Shaping a nanobody against an MpsC domain

A surface that mixes charged and oily side chains poses a chemical problem: a binder gains by covering the oily groups, but pays for any charge it strips of water and leaves without a partner. The target here, a Paenibacillus protein annotated as a Na+-translocating membrane potential-generating system MpsC domain-containing protein, presents such a mixture across its helices and loops.

Target sequence: MICLTVNSLLSSNEFKKRLSRCYNEVHRELYGVGVTQLRIDAAGESMILFLVKHQRVTALRALEENYPELKQSVDAALHQEFKRIFRKKLADELDLPVTGVLRDYDPGTGWASTIIISE

Starting nanobody: EVQLVESGGGVVQPGRSLRLSCAASGFTISSYSMHWVRQAPGKGLEWIGNIYKDGGIHYNPSLKSLVTISRDDSTNTLYLQMNSLRAEDTAIYYCARRTASLYLGEFDYWGKGTLVTVSS

Co-folded model of the target and the binder:
């Protein structure tokens, strides 16, 4: 069995560029904009961390003050769609087998995190 | 039936270049991630690099300056160009196919390999 690990893949600038492209394509599809300054790092031997700070898109900000339950439901749905589309894109374009995706956004600080698990 | 057949190996002097070919049949080469892997005598398998379905290329960083991977879709053939060959590049060179349904580092079809010997 060849030792092809997340760490070995992430030592390549080409692999990181393709990860960033996948992330931004999904983000643009769901939120209408891409992100800048996306950090991509290995986490352990089988995890990849995607970290970026950005403002919430305008439409979602409109829900925050007056429609908290609707905002929560919309956020949950968009996170599930992001995970689904991102997993498929990574498999299709990078042959990266994804066994788990975790995602969260903190509107108070603007931090978005995504962790993929590839075992 | 899926087949991968490597060719172009042989004995070369240090410092020379060599191009290996991998002829694919039974499938369209641009529909899969295609890889080059080598095994030096008495050692484990070492991944060299791959070409993705869309033509993007990803190299083992330790070998990036020495190798170039390319694909000719019209002849269904994968290539490995190796430059400035050294004695430690002596190995059997394989091409291999993989899909995302496999664990990372697994391949569903392999060629028989072609031997490259770098010797004075």
């Amino acid at each position: 069995m060849i030792c092809l690990t997340v760490n070995s893949l992430l030592s390549s600038n080409e692999f990181k560029k393709r990860l960033s492209r996948c992330y931004n394509e999904v983000h643009r599809e769901l939120y209408g904009v891409g992100v800048t300054q996306l950090r991509i790092d290995a986490a352990g031997e089988s995890m990849i961390l995607f970290l970026v700070k950005h403002q919430r898109v305008t439409a979602l900000r409109a829900l925050e003050e007056n429609y908290p339950e609707l905002k929560q439901s919309v956020d949950a749905a968009l996170h599930q769609e992001f995970k689904r589309i991102f997993r498929k894109k990574l498999a299709d374009e990078l042959d990266l087998p994804v066994t788990g995706v975790l995602r969260d956004y903190d509107p108070g600080t603007g931090w978005a995190s995504t962790i993929i698990i590839s075992e | 039936e899926v087949q991968l057949v490597e060719s172009g190996g042989g004995v070369v002097q240090p410092g020379r270049s060599l191009r290996l070919s991998c002829a694919a049949s039974g499938f369209t080469i641009s529909s899969y991630s295609m890889h080059w892997v080598r095994q030096a005598p008495g050692k484990g398998l070492e991944w060299i690099g791959n070409i993705y379905k869309d033509g993007g290329i990803h190299y083992n960083p330790s070998l990036k300056s020495l190798v170039t991977i390319s694909r000719d879709d019209s002849t269904n053939t994968l290539y490995l160009q190796m430059n400035s060959l050294r004695a430690e590049d002596t190995a059997i060179y394989y091409c291999a196919r993989r899909t995302a349904s496999l664990y990372l580092g697994e391949f569903d079809y392999w060629g028989k390999g072609t031997l490259v010997t770098v010797s004075s």

All structures and changes in binding described here come from prediction, not measurement. Residues are numbered sequentially along each chain, not by an antibody scheme, and belong to the nanobody unless marked as the target's. The parent is the best design so far.

1. Q: If the parent acquires F107→D in CDR3, which way does binding move? A: Downward, by prediction, so the parent stays. F107 has no steady target contact in the parent, and the mutant cannot be placed reliably, so contacts do not explain the loss. The aromatic ring may help support the loop.

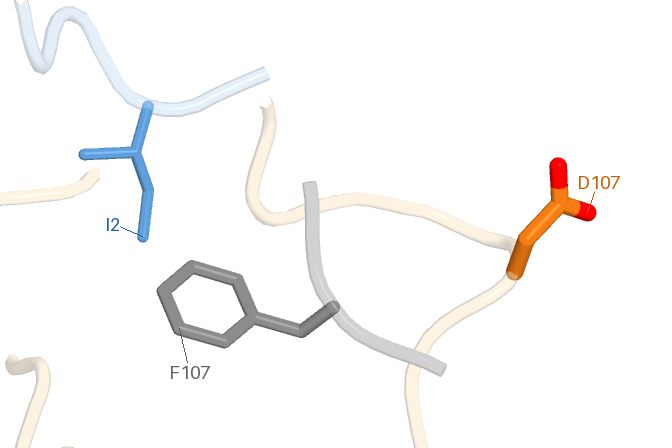
F107→D is overlaid on the parent's pose near target I2, with the old side chain gray, the new one orange and target residues blue. Each close-up shows one of several predicted models, with close polar atoms joined by dashes; the text follows the consensus of the predictions, so the two can differ.

2. Q: Is H58→S/A100→R predicted to strengthen or weaken binding? A: To weaken it greatly. In the parent, H58 of CDR2 lies against target L9, S12 and F15 and hydrogen-bonds to that serine, while A100 of CDR3 meets target A91 and D95. The mutant has no dependable pose. Lost packing at 58 or crowding at 100 could be responsible, and neither substitution is kept.

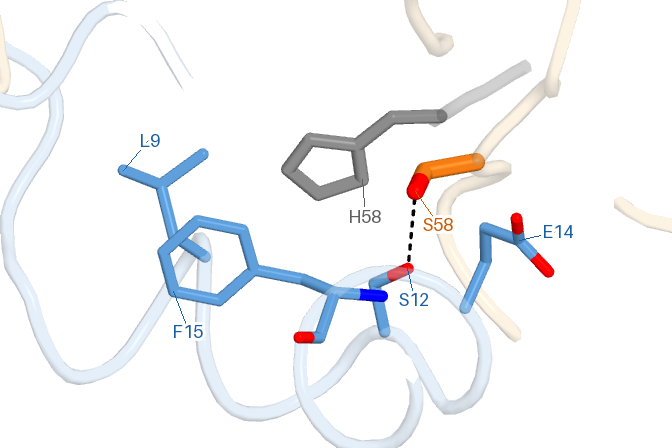
H58→S is shown with target L9, S12, E14 and F15.

3. Q: Does L104→Y in CDR3 reduce binding? A: Yes, predicted binding falls sharply, and leucine stays. L104 nestles among target L4, T5, L9 and P97, a largely nonpolar patch. A bigger ring with a polar tip may fit poorly in this arrangement, though the mutant's placement is too uncertain to confirm it.

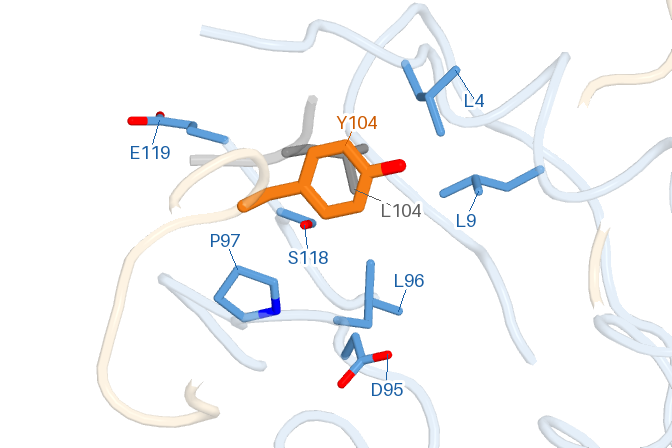
L104→Y is shown with target residues including L4, L9 and P97.

4. Q: How does I57→T/R98→W compare with the parent? A: It is predicted to outperform it by a wide margin and becomes the parent. Position 57 in CDR2 only grazes target E14, before and after. In CDR3, R98 hydrogen-bonds to the backbone of target D95, whereas W98 bonds to the backbone of target A91 and rests against target D95 and P97. The pose shifts: H35 gains packing and a hydrogen bond with target D95, K53 trades a backbone hydrogen bond for a salt bridge with target D92, and H58 releases target S12. Tryptophan looks the likelier contributor, but this mutant cannot separate the two substitutions.

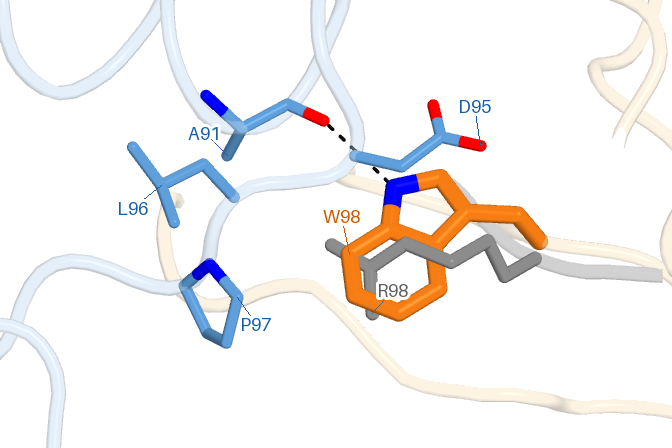
R98→W is shown with target A91, D95, L96 and P97, the old binder overlaid on the new pose.

5. Q: Should I prioritize A100→Y/Y103→L in CDR3? A: No, set it aside; predicted binding drops steeply. Y100 keeps alanine's contacts with target A91 and D92 and adds target K88. Where Y103 brushes target R87 and A91, L103 makes a backbone hydrogen bond to that arginine, and W98 gains a hydrogen bond to target D95. These added contacts do not explain the loss, although bulk at 100 may carry a cost.

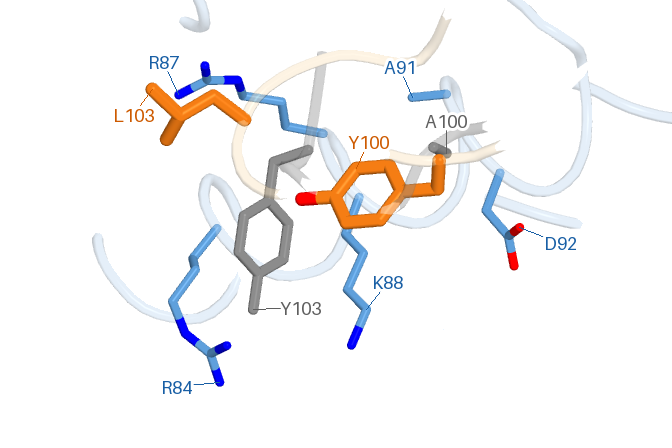
A100→Y/Y103→L is shown with target R84, R87, K88, A91 and D92.

6. Q: Suppose the parent takes on Y103→S; where does binding go? A: Upward, in the prediction, and serine is carried forward. Y103 only skims target R87 and A91, and S103 makes no lasting contact. No new interaction accounts for the gain; perhaps a small polar residue suits a spot where a large ring does little.

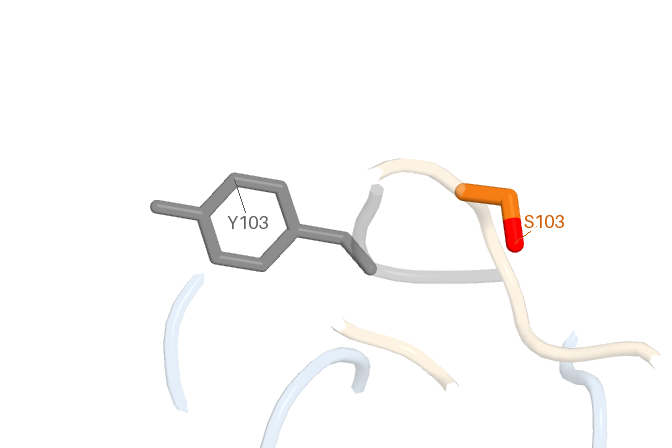
Y103→S is shown with the old binder overlaid on the new pose and no target residue close enough to draw.

7. Q: Should Y52→G in CDR2 strengthen or weaken binding? A: It is predicted to weaken it severely, so tyrosine stays. Y52 lies across target R18, E93 and L94. Glycine has no side chain to cover that surface and may also loosen the loop. No trustworthy pose emerges for the mutant.

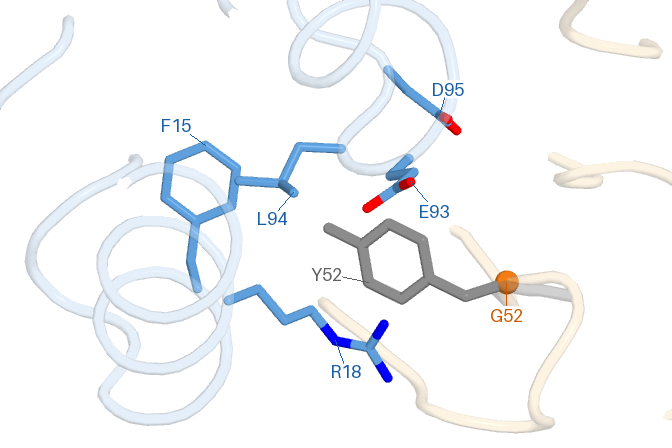
Y52→G is overlaid on the parent's pose beside target F15, R18, E93, L94 and D95.

8. Q: Does Y52→I/G105→N reduce binding? A: Yes, by a large predicted margin, and both are dropped. Isoleucine is hydrophobic but lacks the flat ring that Y52 offers target R18, E93 and L94. Asparagine adds bulk in CDR3, where G105 lightly touches target A91 and P97. The mutant's pose is uncertain, and either substitution could be at fault.

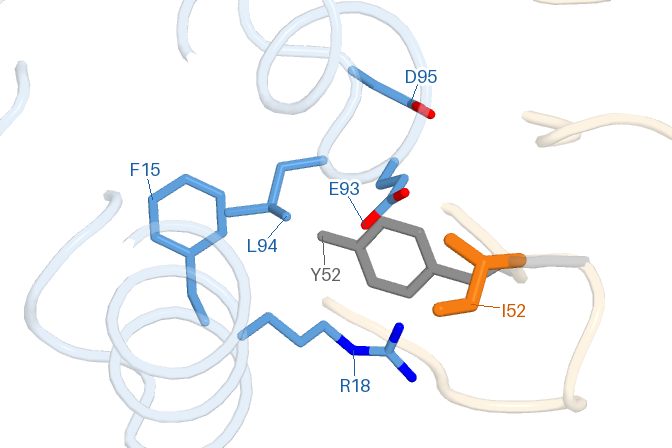
Y52→I is overlaid on the parent's pose beside target F15, R18, E93, L94 and D95.

9. Q: How does S33→N/Y52→E measure up to the parent? A: It is expected to fall far short and is not kept. It alters both S33 in CDR1, which hydrogen-bonds to target D95, and the ring covering target R18, E93 and L94. Glutamate might be repelled by the nearby target acids, but there is no reliable pose and neither substitution is isolated.

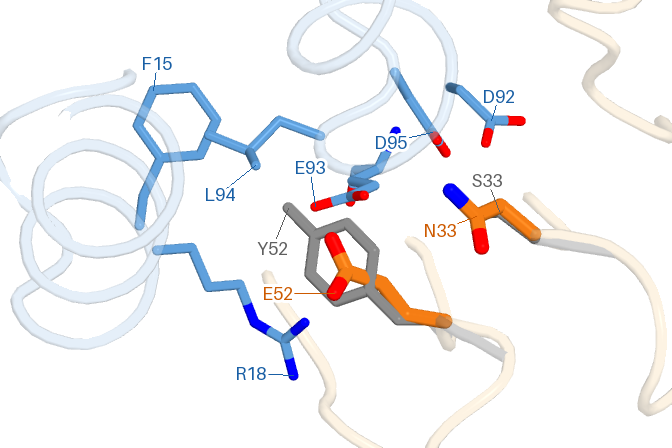
S33→N/Y52→E is overlaid on the parent's pose near target residues including R18, E93, L94 and D95.

10. Q: Does W98→K deserve priority among binders to make? A: No; predicted binding falls a long way, and W98 stays. Lysine only just reaches target D95, giving up tryptophan's packing on target P97 and its bond to target A91. As the pose shifts, S33 and H35 lose their hydrogen bonds to target D95. New contacts, including K53 with the backbone of target D92 and H58 with target S12, apparently cannot compensate.

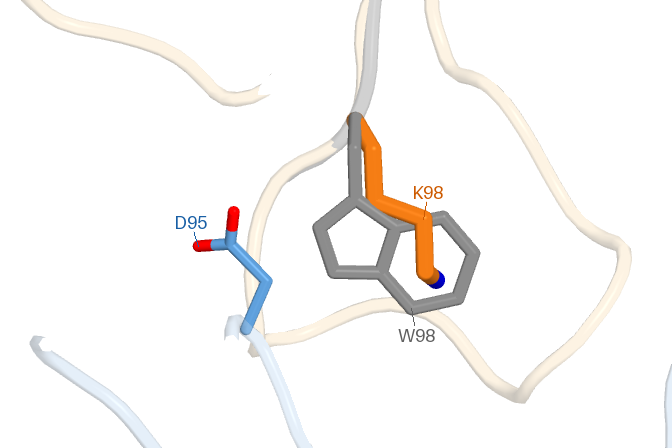
W98→K is shown with target D95, the old binder overlaid on the new pose.

11. Q: If the parent acquires W98→R instead, which way does binding move? A: Downward, by prediction, so the parent stands. Arginine regains its bond to the backbone of target D95, but the pose shifts, H35 leaves that aspartate and Y52 leaves target E93. Because T57 is still present, this reversal shows that tryptophan itself contributes, plausibly by combining a broad packing face with a hydrogen-bond donor.

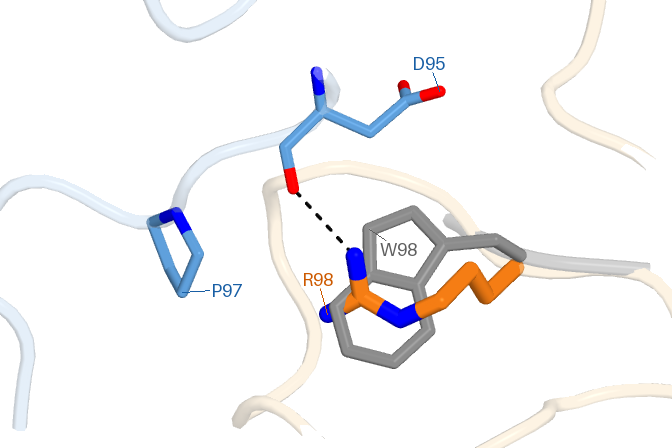
W98→R is shown with target D95 and P97, the old binder overlaid on the new pose.

12. Q: Is A100→N predicted to strengthen or weaken binding? A: To weaken it greatly, so alanine remains. A100 sits against target A91 and D92, while N100 keeps only the latter contact. This single substitution suggests that a methyl group fits the helix surface better than a larger, polar amide.

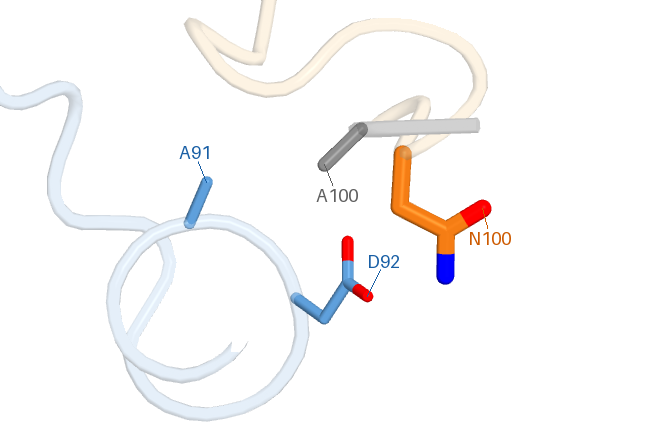
A100→N is shown with target A91 and D92.

13. Q: Does H58→V reduce binding? A: No, predicted binding increases, and this mutant becomes the parent. Histidine contacts target L9 and F15, whereas valine contacts target E14 and F15. Framework W47 now reaches target L9, and Y52 adds packing on target D95 and a hydrogen bond to the backbone of target L94. A compact nonpolar residue may let its neighbors settle closer.

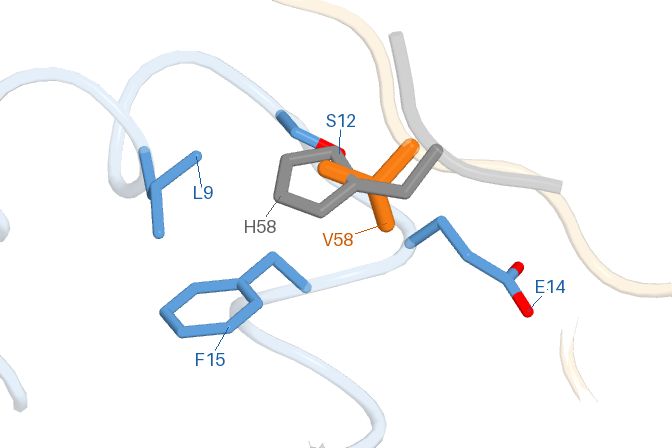
H58→V is shown with target L9, S12, E14 and F15.

14. Q: How does L104→Y compare with this parent? A: It is predicted to roughly match it, and leucine is retained. L104 now leans on target R87, away from the nonpolar patch it occupies in the starting design. Tyrosine keeps that contact and adds target K88. The changed surroundings probably explain the contrast with mutant 3.

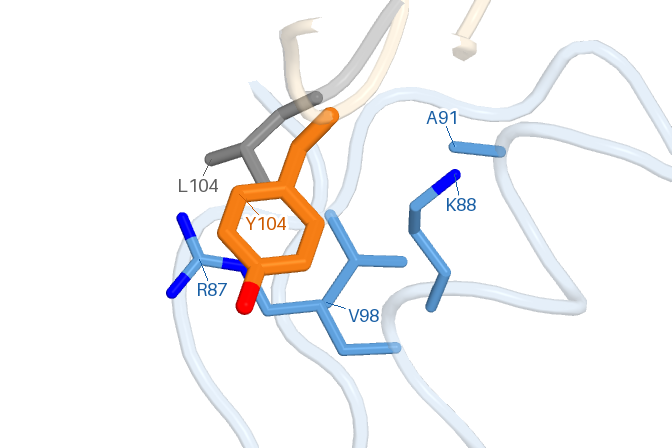
L104→Y is shown with target R87, K88, A91 and V98.

15. Q: Should I prioritize S33→D/A100→K? A: No, pass it over; predicted binding falls. D33 replaces a hydrogen bond to target D95 with a like charge pressed against it. K100 keeps target D92 but loses target A91. Elsewhere, S101 gains a backbone hydrogen bond to target K88, and Y52 slips off target D95. Repulsion at 33 and bulk at 100 are both plausible costs.

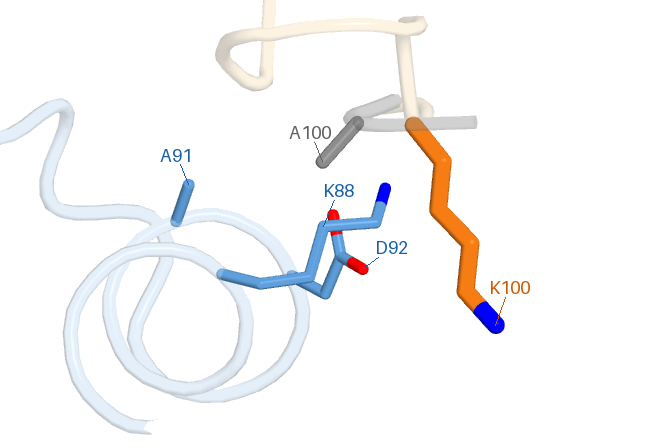
A100→K is shown with target K88, A91 and D92.

16. Q: Were the parent to acquire V58→M, where would binding go? A: Downward, as modelled, so valine stays. Methionine keeps valine's contacts with target E14 and F15 and adds target S12, so contacts alone do not explain the decline. Its long, flexible chain may cost more to hold in place.

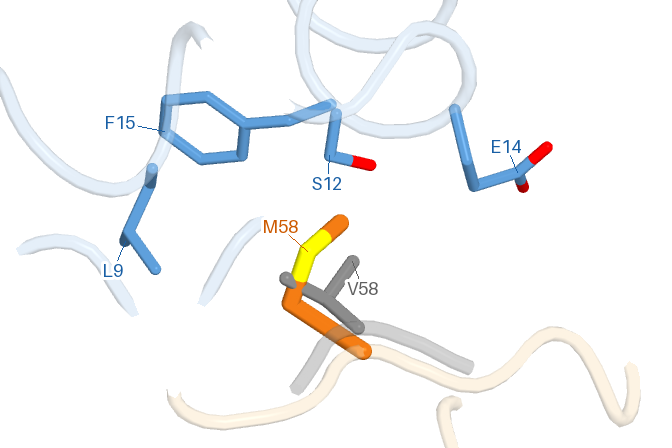
V58→M is shown with target L9, S12, E14 and F15.

The best design is mutant 13, which carries I57→T/H58→V/R98→W/Y103→S. It is predicted to bind far better than the start, with a confidently modelled interface.

Final sequence: EVQLVESGGGVVQPGRSLRLSCAASGFTISSYSMHWVRQAPGKGLEWIGNIYKDGGTVYNPSLKSLVTISRDDSTNTLYLQMNSLRAEDTAIYYCARWTASLSLGEFDYWGKGTLVTVSS

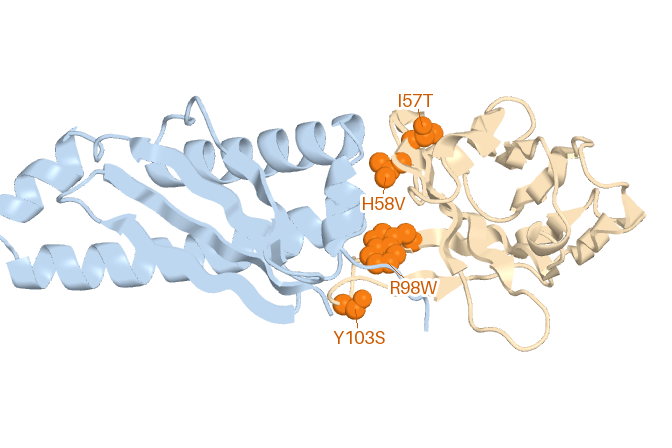
The final complex shows the target in pale blue and the binder in pale orange, with side chains that differ from the start as orange spheres.

The predictions favor a binder that surrounds target D95 with hydrogen-bond partners, here S33, H35 and N50, and flanks it with aromatic rings. Tryptophan at 98 covers target P97 and bonds to the backbone of target A91, while tyrosine at 52 spans target R18, E93 and L94. D54 forms a salt bridge with target R18, and V37, L45, W47, F107 and W110 enclose target I2, though most of those positions are untested.

Around this core, the predictions prefer small side chains: alanine at 100, valine at 58 and serine at 103. Position 104 accepts leucine or tyrosine in the final pose. They argue against replacing either central ring, enlarging 100 or putting an acid at 107 and possibly at 33. Even beside an acidic patch, lysine or arginine at 98 is predicted to serve less well than tryptophan.